# Mutating a minibinder against an archaeal tetraphosphatase

Our target is an archaeal asymmetrical bis(5'-nucleosyl)-tetraphosphatase, with this sequence: MKNCIFCEIIRGGRRGAFVYRDGGAIAILDKYPIDLGHCLVIPREHHETIGEMDPRAVGDLFSRVPKIARAVVAGTGADAFSIAQNNGRAARQIVPHVHIHIIPRFNGRTTEWTSRTIPEDDELEQLAGEIRGHLPGPDQT

We start from this 90-residue minibinder: MTDLERNEKDAVLLTRLANDDNLTEDEEDLFGKTVLRMLQRIKKKVTDPALREEIEELQIVAGNAFAGGVEPEMQKEILARLLDIFEKAK

Computed backbone of the complex, before any changes:
Amino acid sequence: MKNCIFCEIIRGGRRGAFVYRDGGAIAILDKYPIDLGHCLVIPREHHETIGEMDPRAVGDLFSRVPKIARAVVAGTGADAFSIAQNNGRAARQIVPHVHIHIIPRFNGRTTEWTSRTIPEDDELEQLAGEIRGHLPGPDQT
Amino acid sequence: MTDLERNEKDAVLLTRLANDDNLTEDEEDLFGKTVLRMLQRIKKKVTDPALREEIEELQIVAGNAFAGGVEPEMQKEILARLLDIFEKAK
């Protein structure tokens, strides 16, 4: 989709802080995270909501989440993680391309969707590299 | 510089950025950072629950919109909402 920010990142036409790539999906760090290490798992194929996807493709997309979430937890030192996936503007999906949020959570700290941090430019790339180091198997270029 | 003066300066900057069809990725990032910082400054001074809810709604919308970058249509929509909030907060 030519006017989609996530499609542009997938095609290499826009910067992203990549944590994971394979033939069907990518994972990038959110630029204004709820907490540091907030990650987005994004299918390469453009669909606006999971209601528009073949159910097997939905299952395949979500099958990546456990290993990416474990890497996010390990790379950030988080105590837990949350998962969210929003479909439609009323659910606060603003970029109309399916993406799964993986949000690291820390004991003694409460973060909300209203609470956004602004990481330094190189901080996201450094963290993405740390998280990639906790993924099993080879990471793609 | 006071928070009001900083918010006025940011409003001018954001308006200029939103009217430029040829932003670099760094300028798009500046737009996103400035929106979120300005929202937080406004929120500190607002006690009206309805206006606070508007601010918090826009914080969610902007954060979600800017996750991978800032699309031009989203810049204008978010800016219009931000300027409305700023005017109400004065």

Every structure here is a computed model of the two proteins together, and every binding outcome is a prediction drawn from such models, with nothing measured.

The site is mostly loops. The binder's second helix presents acidic residues to the target's Arg14, Arg15 and Lys31, and rests against target Tyr32 and Ile118. Its third helix lies along target Arg92, Ile94, Trp113, Thr114 and Arg116. The loop that follows reaches target Lys31 and Ile5, and the fourth helix meets target Arg89. All mutations are in the binder, and we compare each design with the baseline, the best design so far.

Design 1. With D26I/E57F/G68D, the modelled interface deteriorates sharply. In the baseline, binder Asp26 and Glu57 form salt bridges with target Arg15 and Arg92, which hydrophobic replacements cannot do. Loop residue Gly68 only grazes a group including target Ile5, Phe6 and Ile9, where an aspartate might be crowded. The model finds no reliable placement for this binder, and we cannot separate the three effects.

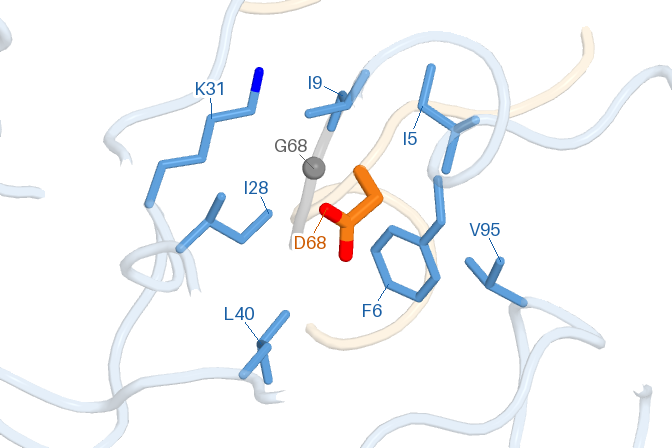
G68D near target Ile5, Phe6, Ile9 and Lys31, with the old side chain gray, the new one orange and target residues blue. The close-ups each come from a single predicted structure, whose polar contacts are dashed; the text goes by what most predictions agree on, which may be fewer bonds.

Design 2. E56T stands alone, and the modelled interface deteriorates severely. Binder Glu56, in the third helix, packs against target Thr114; with threonine there, no dependable pose emerges. Threonine is shorter, uncharged and less comfortable in a helix, any of which could matter.

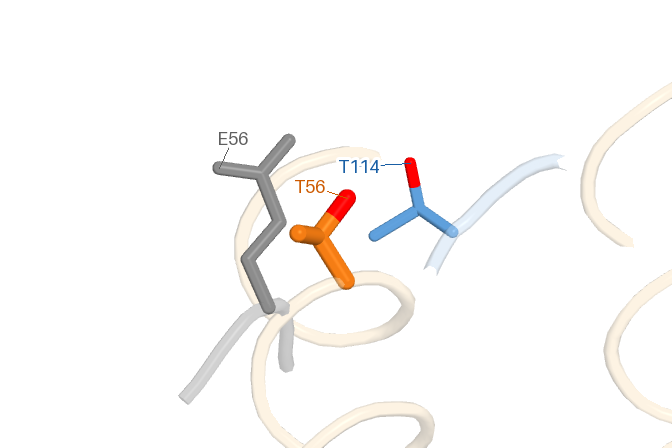
E56T beside target Thr114.

Design 3. Next is E28W/E71W, which brings a large deterioration in the modelled interface. Binder Glu28 pairs with target Arg14, while Glu71 packs on target Ile5 and hydrogen-bonds to its backbone. Two tryptophans remove both charges and add considerable bulk, and the binder's position becomes uncertain. Either could be responsible.

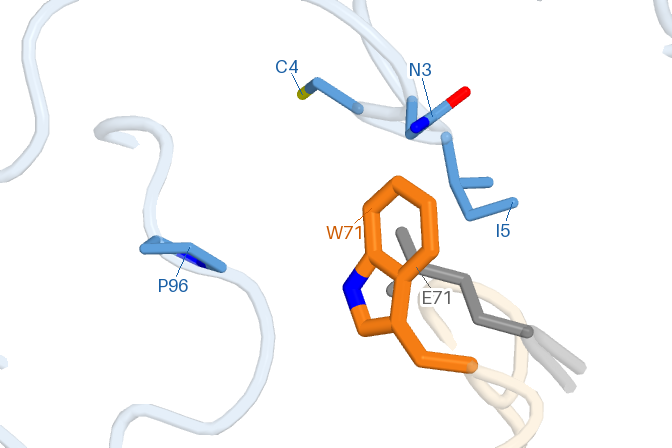
E71W near target Asn3, Cys4, Ile5 and Pro96.

Design 4. Under E28L/E57D, the modelled interface deteriorates, though less drastically. Binder Leu28 scarcely reaches target Arg14, so that salt bridge is gone. Asp57 keeps the bridge to target Arg92 but gives up glutamate's packing against it, and binder Arg81 now sits near the like charge of target Arg89. The missing bridge is a plausible cause, although this pair does not isolate it.

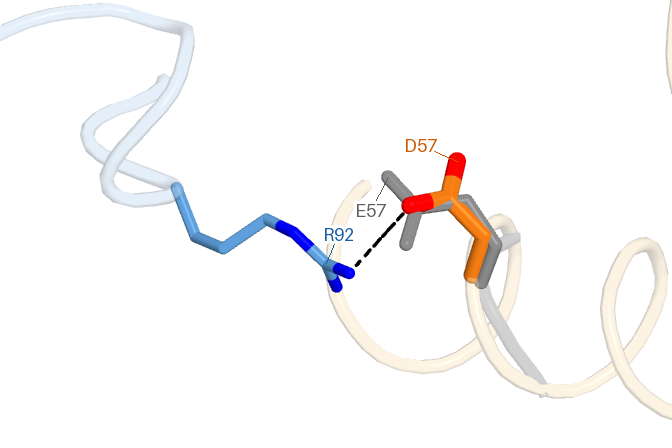
E57D beside target Arg92.

Design 5. We try K33E/A67V, and the modelled interface deteriorates greatly. In the baseline, binder Lys33 lies on target Tyr32 and Ile118 and pairs with Asp121. Glutamate reverses that charge and merely brushes Ile118. In the binder's loop, Val67 loses the backbone hydrogen bond that alanine makes with target Lys31. Binder Glu57, Gly63 and Glu71 also lose contacts, suggesting a disturbance across the site.

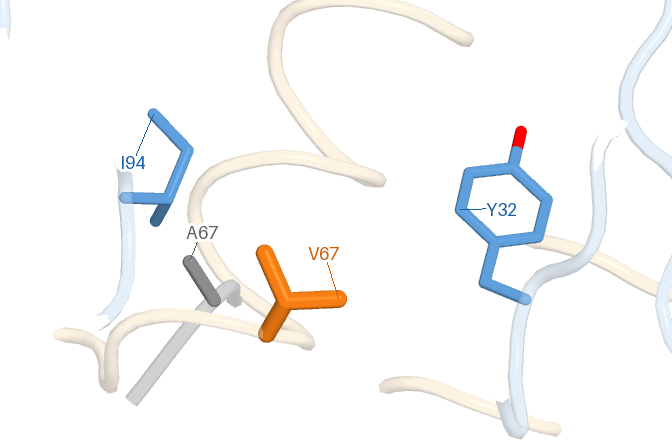
A67V near target Tyr32 and Ile94, with the old binder laid onto the new pose.

Design 6. For D26E/I60L, the deterioration of the modelled interface is again large. Both mutations look conservative, yet no trustworthy pose results. Binder Asp26 pairs with target Arg15, and glutamate moves that charge outward. Ile60 fits against target Arg92, Trp113 and Thr114, and leucine branches at a different carbon. Perhaps one of these positions needs an exact shape.

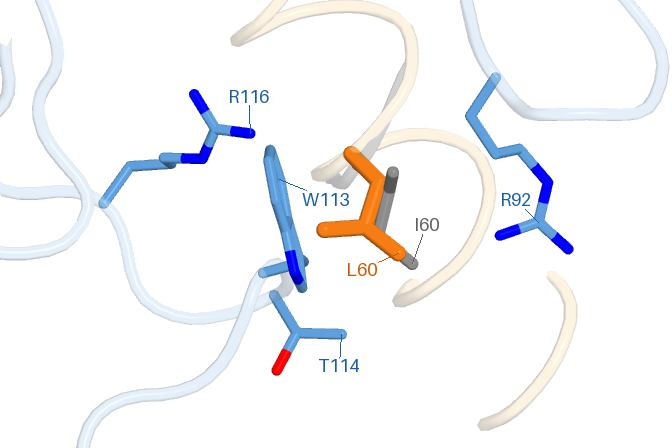
I60L near target Arg92, Trp113, Thr114 and Arg116, with the variant laid onto the baseline pose.

Design 7. D29I/F66L/A67I makes the modelled interface deteriorate steeply. Binder Asp29 bridges both target Arg15 and Lys31, and its backbone hydrogen-bonds to Tyr32. Phe66 packs on that same tyrosine, and Ala67 bonds to the Lys31 backbone. The mutations remove a charge and an aromatic ring and add bulk around one short target segment, so the lack of a settled pose has several possible causes.

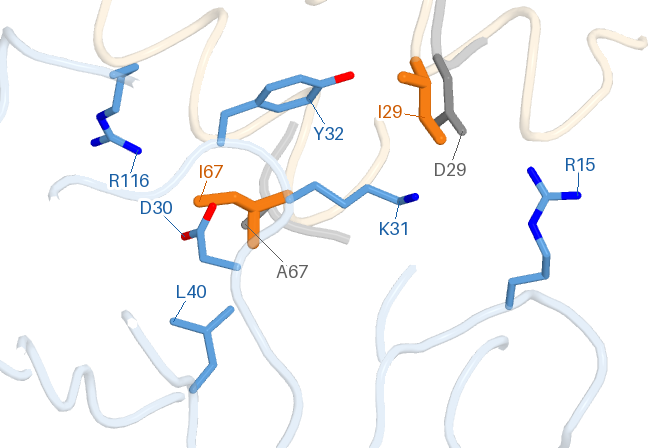
A67I and D29I near target Arg15, Asp30, Lys31 and Tyr32, with the variant laid onto the baseline pose.

Design 8. Now take E56R: the modelled interface deteriorates heavily, and the binder cannot be placed with confidence. Arginine is long and suits helices, so the length and helix arguments from design 2 cannot cover both results. Both mutations remove a negative charge facing an arginine-rich site. That may be the common cause, though the packing of binder Glu56 on target Thr114 does not itself explain such sensitivity.

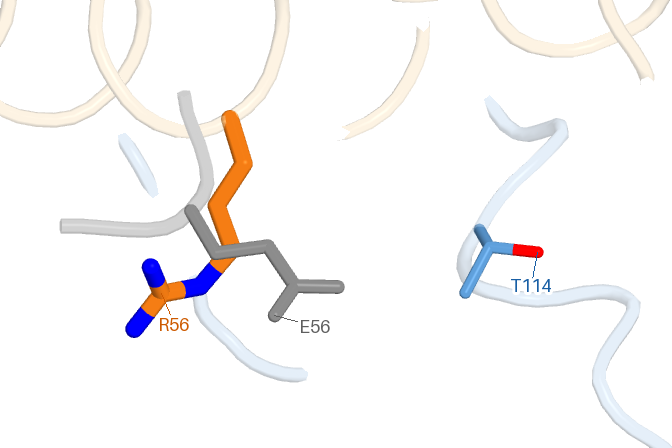
E56R beside target Thr114.

Design 9. The combination E57W/G63S/F66I gives a major deterioration of the modelled interface, with no credible pose. Binder Trp57 cannot form a salt bridge with target Arg92, and Ile66 offers target Tyr32 no aromatic ring. Gly63 hydrogen-bonds through its backbone to target Arg116, an approach that even a serine might obstruct. We cannot apportion the loss.

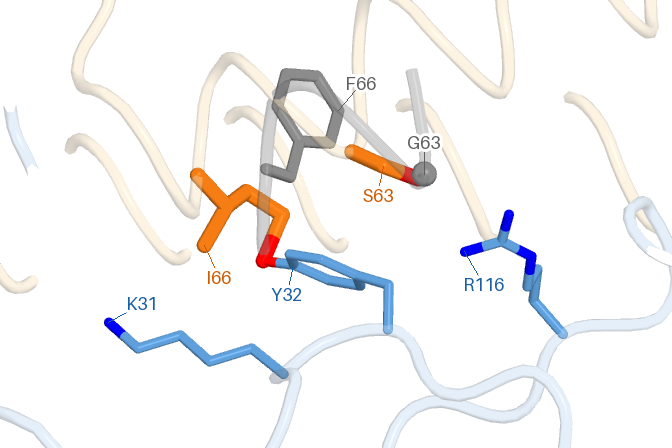
G63S and F66I near target Lys31, Tyr32 and Arg116.

Design 10. When we introduce E56T/E57W, the modelled interface deteriorates badly. The third helix loses neighbouring glutamates that contact target Thr114 and Arg92, and the pose is left unresolved. Since E56T does this by itself, we learn little about the tryptophan.

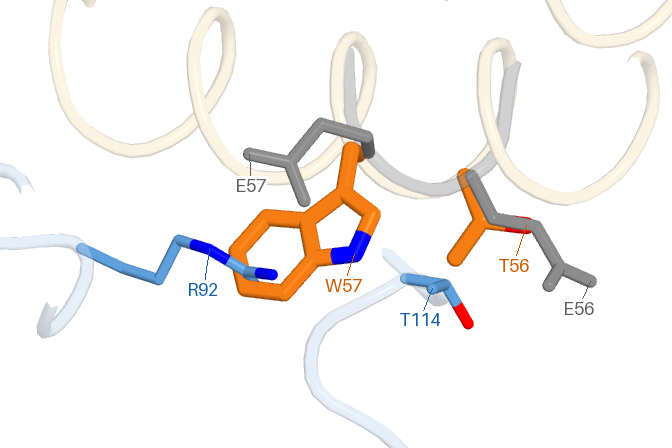
E57W and E56T near target Arg92 and Thr114, with the variant laid onto the baseline pose.

Design 11. With E71P, the modelled interface improves. Binder Pro71 still packs on target Ile5, though it gives up glutamate's hydrogen bond to that residue's backbone, and binder Glu57 stops packing on target Arg92. The contacts alone therefore do not account for the gain. Proline restricts the backbone and may steady this loop while offering Ile5 a compact nonpolar surface. E71P enters the baseline.

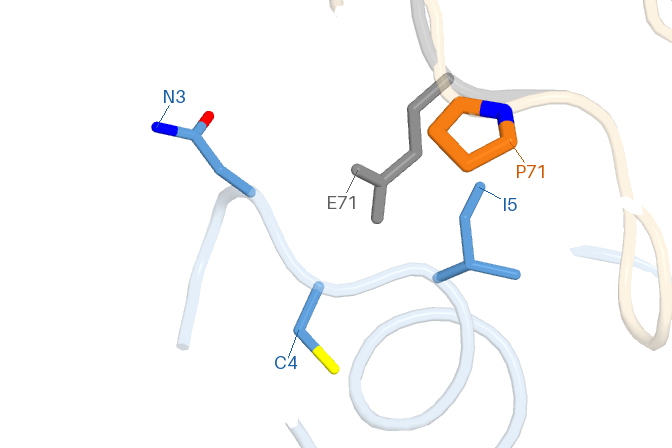
E71P near target Asn3, Cys4 and Ile5.

Design 12. On that baseline, D29V/N64D causes the modelled interface to deteriorate sharply, leaving no reliable pose. Valine at binder position 29 would relieve a like-charge approach to target Asp121, but forfeits the bridges to Arg15 and Lys31. Binder Asn64 packs on target Ile94 and Trp113 and hydrogen-bonds to Arg116 and the Arg92 backbone. Aspartate has a similar shape but lacks the amide's hydrogen-bond donor. Either loss could be costly.

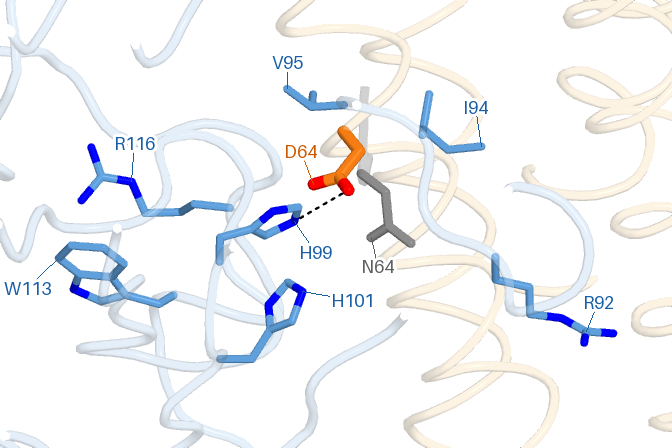
N64D among target Arg92, Ile94, Trp113 and Arg116.

Design 13. K33L is a single mutation, and the modelled interface deteriorates greatly. Binder Lys33 lays its hydrocarbon stem on target Tyr32 and Ile118 and extends its charge to Asp121. Leucine supplies only hydrocarbon, and the model no longer settles on a placement. Together with design 5, this suggests that the position needs lysine's reach, its positive charge, or both.

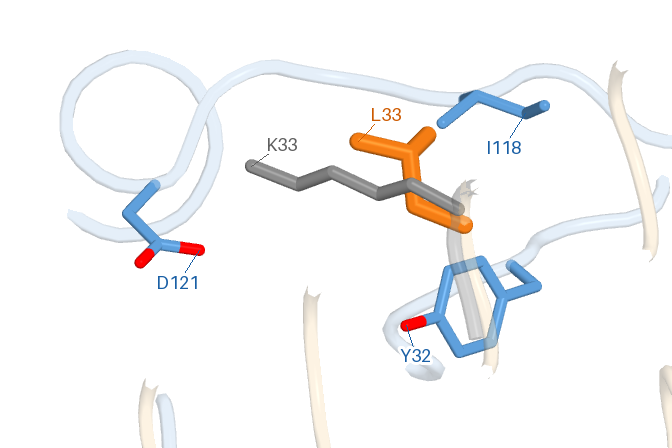
K33L near target Tyr32, Ile118 and Asp121.

Design 14. We move to E57Q/V61A/F66Y, where the modelled interface deteriorates by a wide margin. Binder Gln57 loses the bridge to target Arg92, and the smaller Ala61 no longer holds onto target Ile94. Tyr66 actually gains contacts, packing on target Lys31, Tyr32 and Ile118 and bonding to Lys31 through the backbone. But the pose shifts, and binder Asp29, Lys33 and Gln59 each lose a contact. A local gain need not help the whole interface.

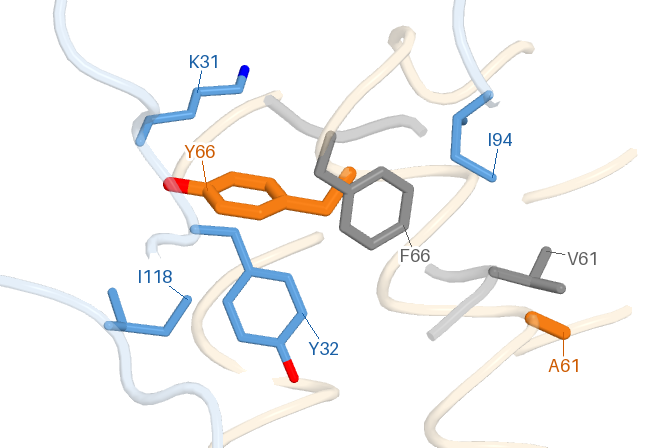
F66Y and V61A near target Lys31, Tyr32, Ile94 and Ile118.

Design 15. After K43W, the modelled interface deteriorates severely. Binder Lys43, in the second helix, only skims target Thr114, and tryptophan makes no lasting contact, so local contacts say little. Farther away, binder Ala67 loses its backbone bond to target Lys31, and Glu77 its bridge to target Arg89. The bulky ring may alter how the binder's helices sit.

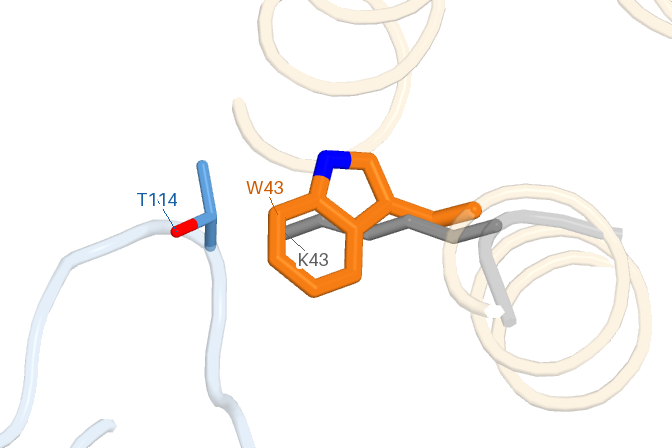
K43W near target Thr114.

Design 16. I60T yields a large deterioration in the modelled interface. Threonine keeps the branching of binder Ile60 but is smaller and polar. It still packs on target Arg92, while the contacts with Trp113 and Thr114 disappear. With design 6 in mind, we can infer that this patch favors isoleucine's particular nonpolar shape.

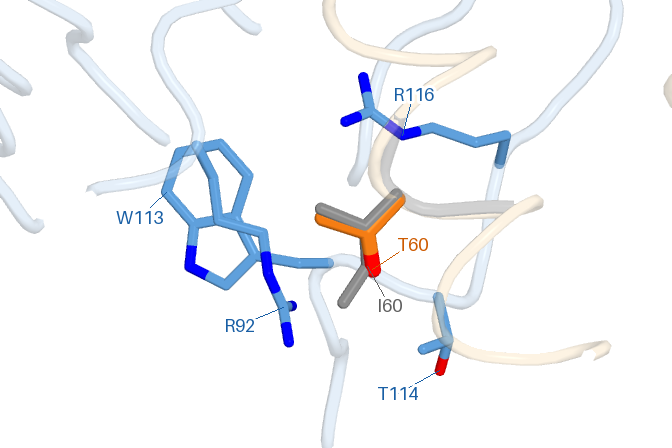
I60T near target Arg92, Trp113, Thr114 and Arg116.

Design 17. Consider D26Q/A65V/A67Y, for which the modelled interface deteriorates steeply and no convincing pose appears. Glutamine neutralizes binder Asp26, a partner of target Arg15. The other mutations enlarge binder Ala65, which packs on target Ile94, and Ala67, which bonds to the target Lys31 backbone. Lost charge and crowding are both possible explanations.

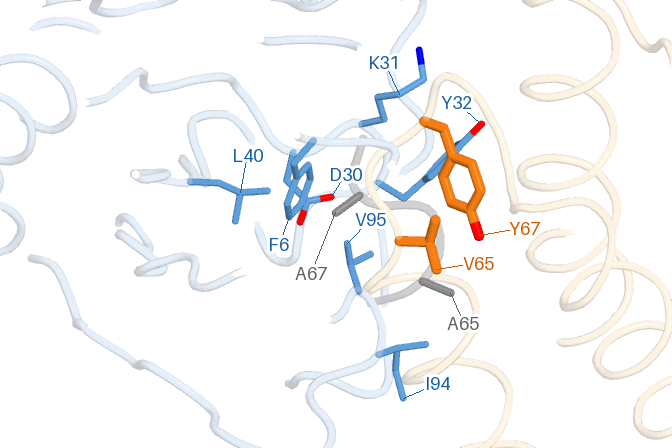
A67Y and A65V near target Asp30, Lys31, Tyr32 and Ile94, with the variant laid onto the baseline pose.

Design 18. E57D/A67E comes next, and the modelled interface improves. Binder Asp57 preserves the bridge to target Arg92. Glu67 keeps the backbone bond to target Lys31, adds packing on Asp30 and Leu40, and hydrogen-bonds to His99 and His101. These contacts may outweigh its closeness to the negative Asp30 and the loss of binder Lys33's packing on target Tyr32. A flexible polar group seems to suit this spot, although A67E is not tested alone. Both mutations join the baseline.

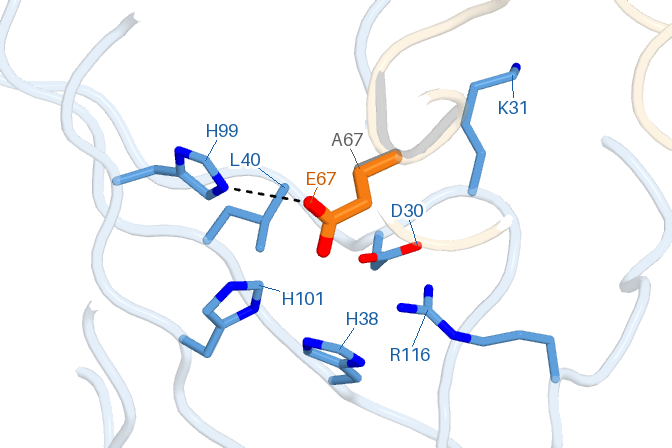
A67E near target Asp30, Lys31, Leu40, His99 and His101.

Design 19. With Q40R/E53A/D84A, the modelled interface improves over that baseline. Binder Arg40, in the second helix, hydrogen-bonds to the backbone of target Arg116, just as glutamine does. Positions 53 and 84, in the third and fourth helices, make no steady target contact before or after. Meanwhile, binder Asn64 loses its packing on target Trp113, and Glu67 loses target Leu40 and His101. The contacts do not explain the gain, though alanine may stabilize the helices. All three mutations are kept.

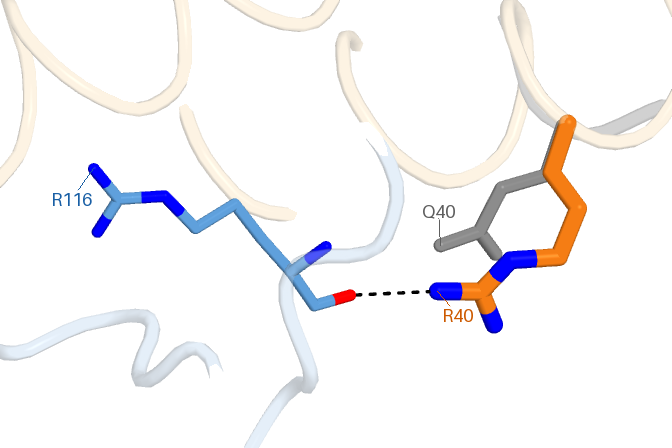
Q40R beside target Arg116.

Design 19 is the best overall, carrying Q40R/E53A/E57D/A67E/E71P/D84A. Its modelled interface is confidently predicted and greatly improved over the start. Here is its sequence: MTDLERNEKDAVLLTRLANDDNLTEDEEDLFGKTVLRMLRRIKKKVTDPALRAEIEDLQIVAGNAFEGGVPPEMQKEILARLLAIFEKAK

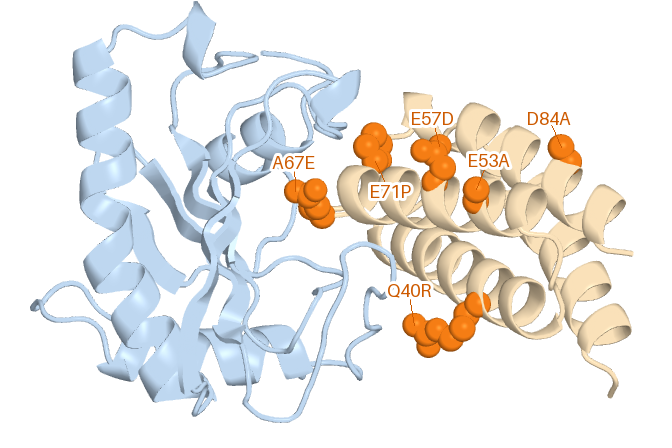
The final complex, with the target pale blue, the binder pale orange and the side chains that differ from the start as orange spheres.

So what does this target want? The predictions favor acidic side chains facing its basic residues: binder Glu25, Asp26, Glu28 and Asp29 against target Arg14, Arg15 and Lys31, an acid at 57 against Arg92, and Glu77 against Arg89. They also favor Glu67, which in the final model hydrogen-bonds to target His99 and forms a salt bridge with Arg116.

Between those charges, they favor closely fitted packing. Binder Ile60 meets target Trp113 and Thr114, while Val61, Asn64 and Ala65 cover Ile94, with Asn64 and the Gly63 backbone supplying hydrogen bonds. Binder Lys33, Leu36 and Phe66 rest on target Tyr32, and the compact Pro71 sits on Ile5.

Single mutations give the firmest predicted guidance: keep binder Lys33, Lys43, Glu56 and Ile60, and prefer proline at 71. Mutations tested only in groups support a more tentative warning against neutralizing the salt-bridging acids or placing larger hydrophobic side chains at 65 and 67.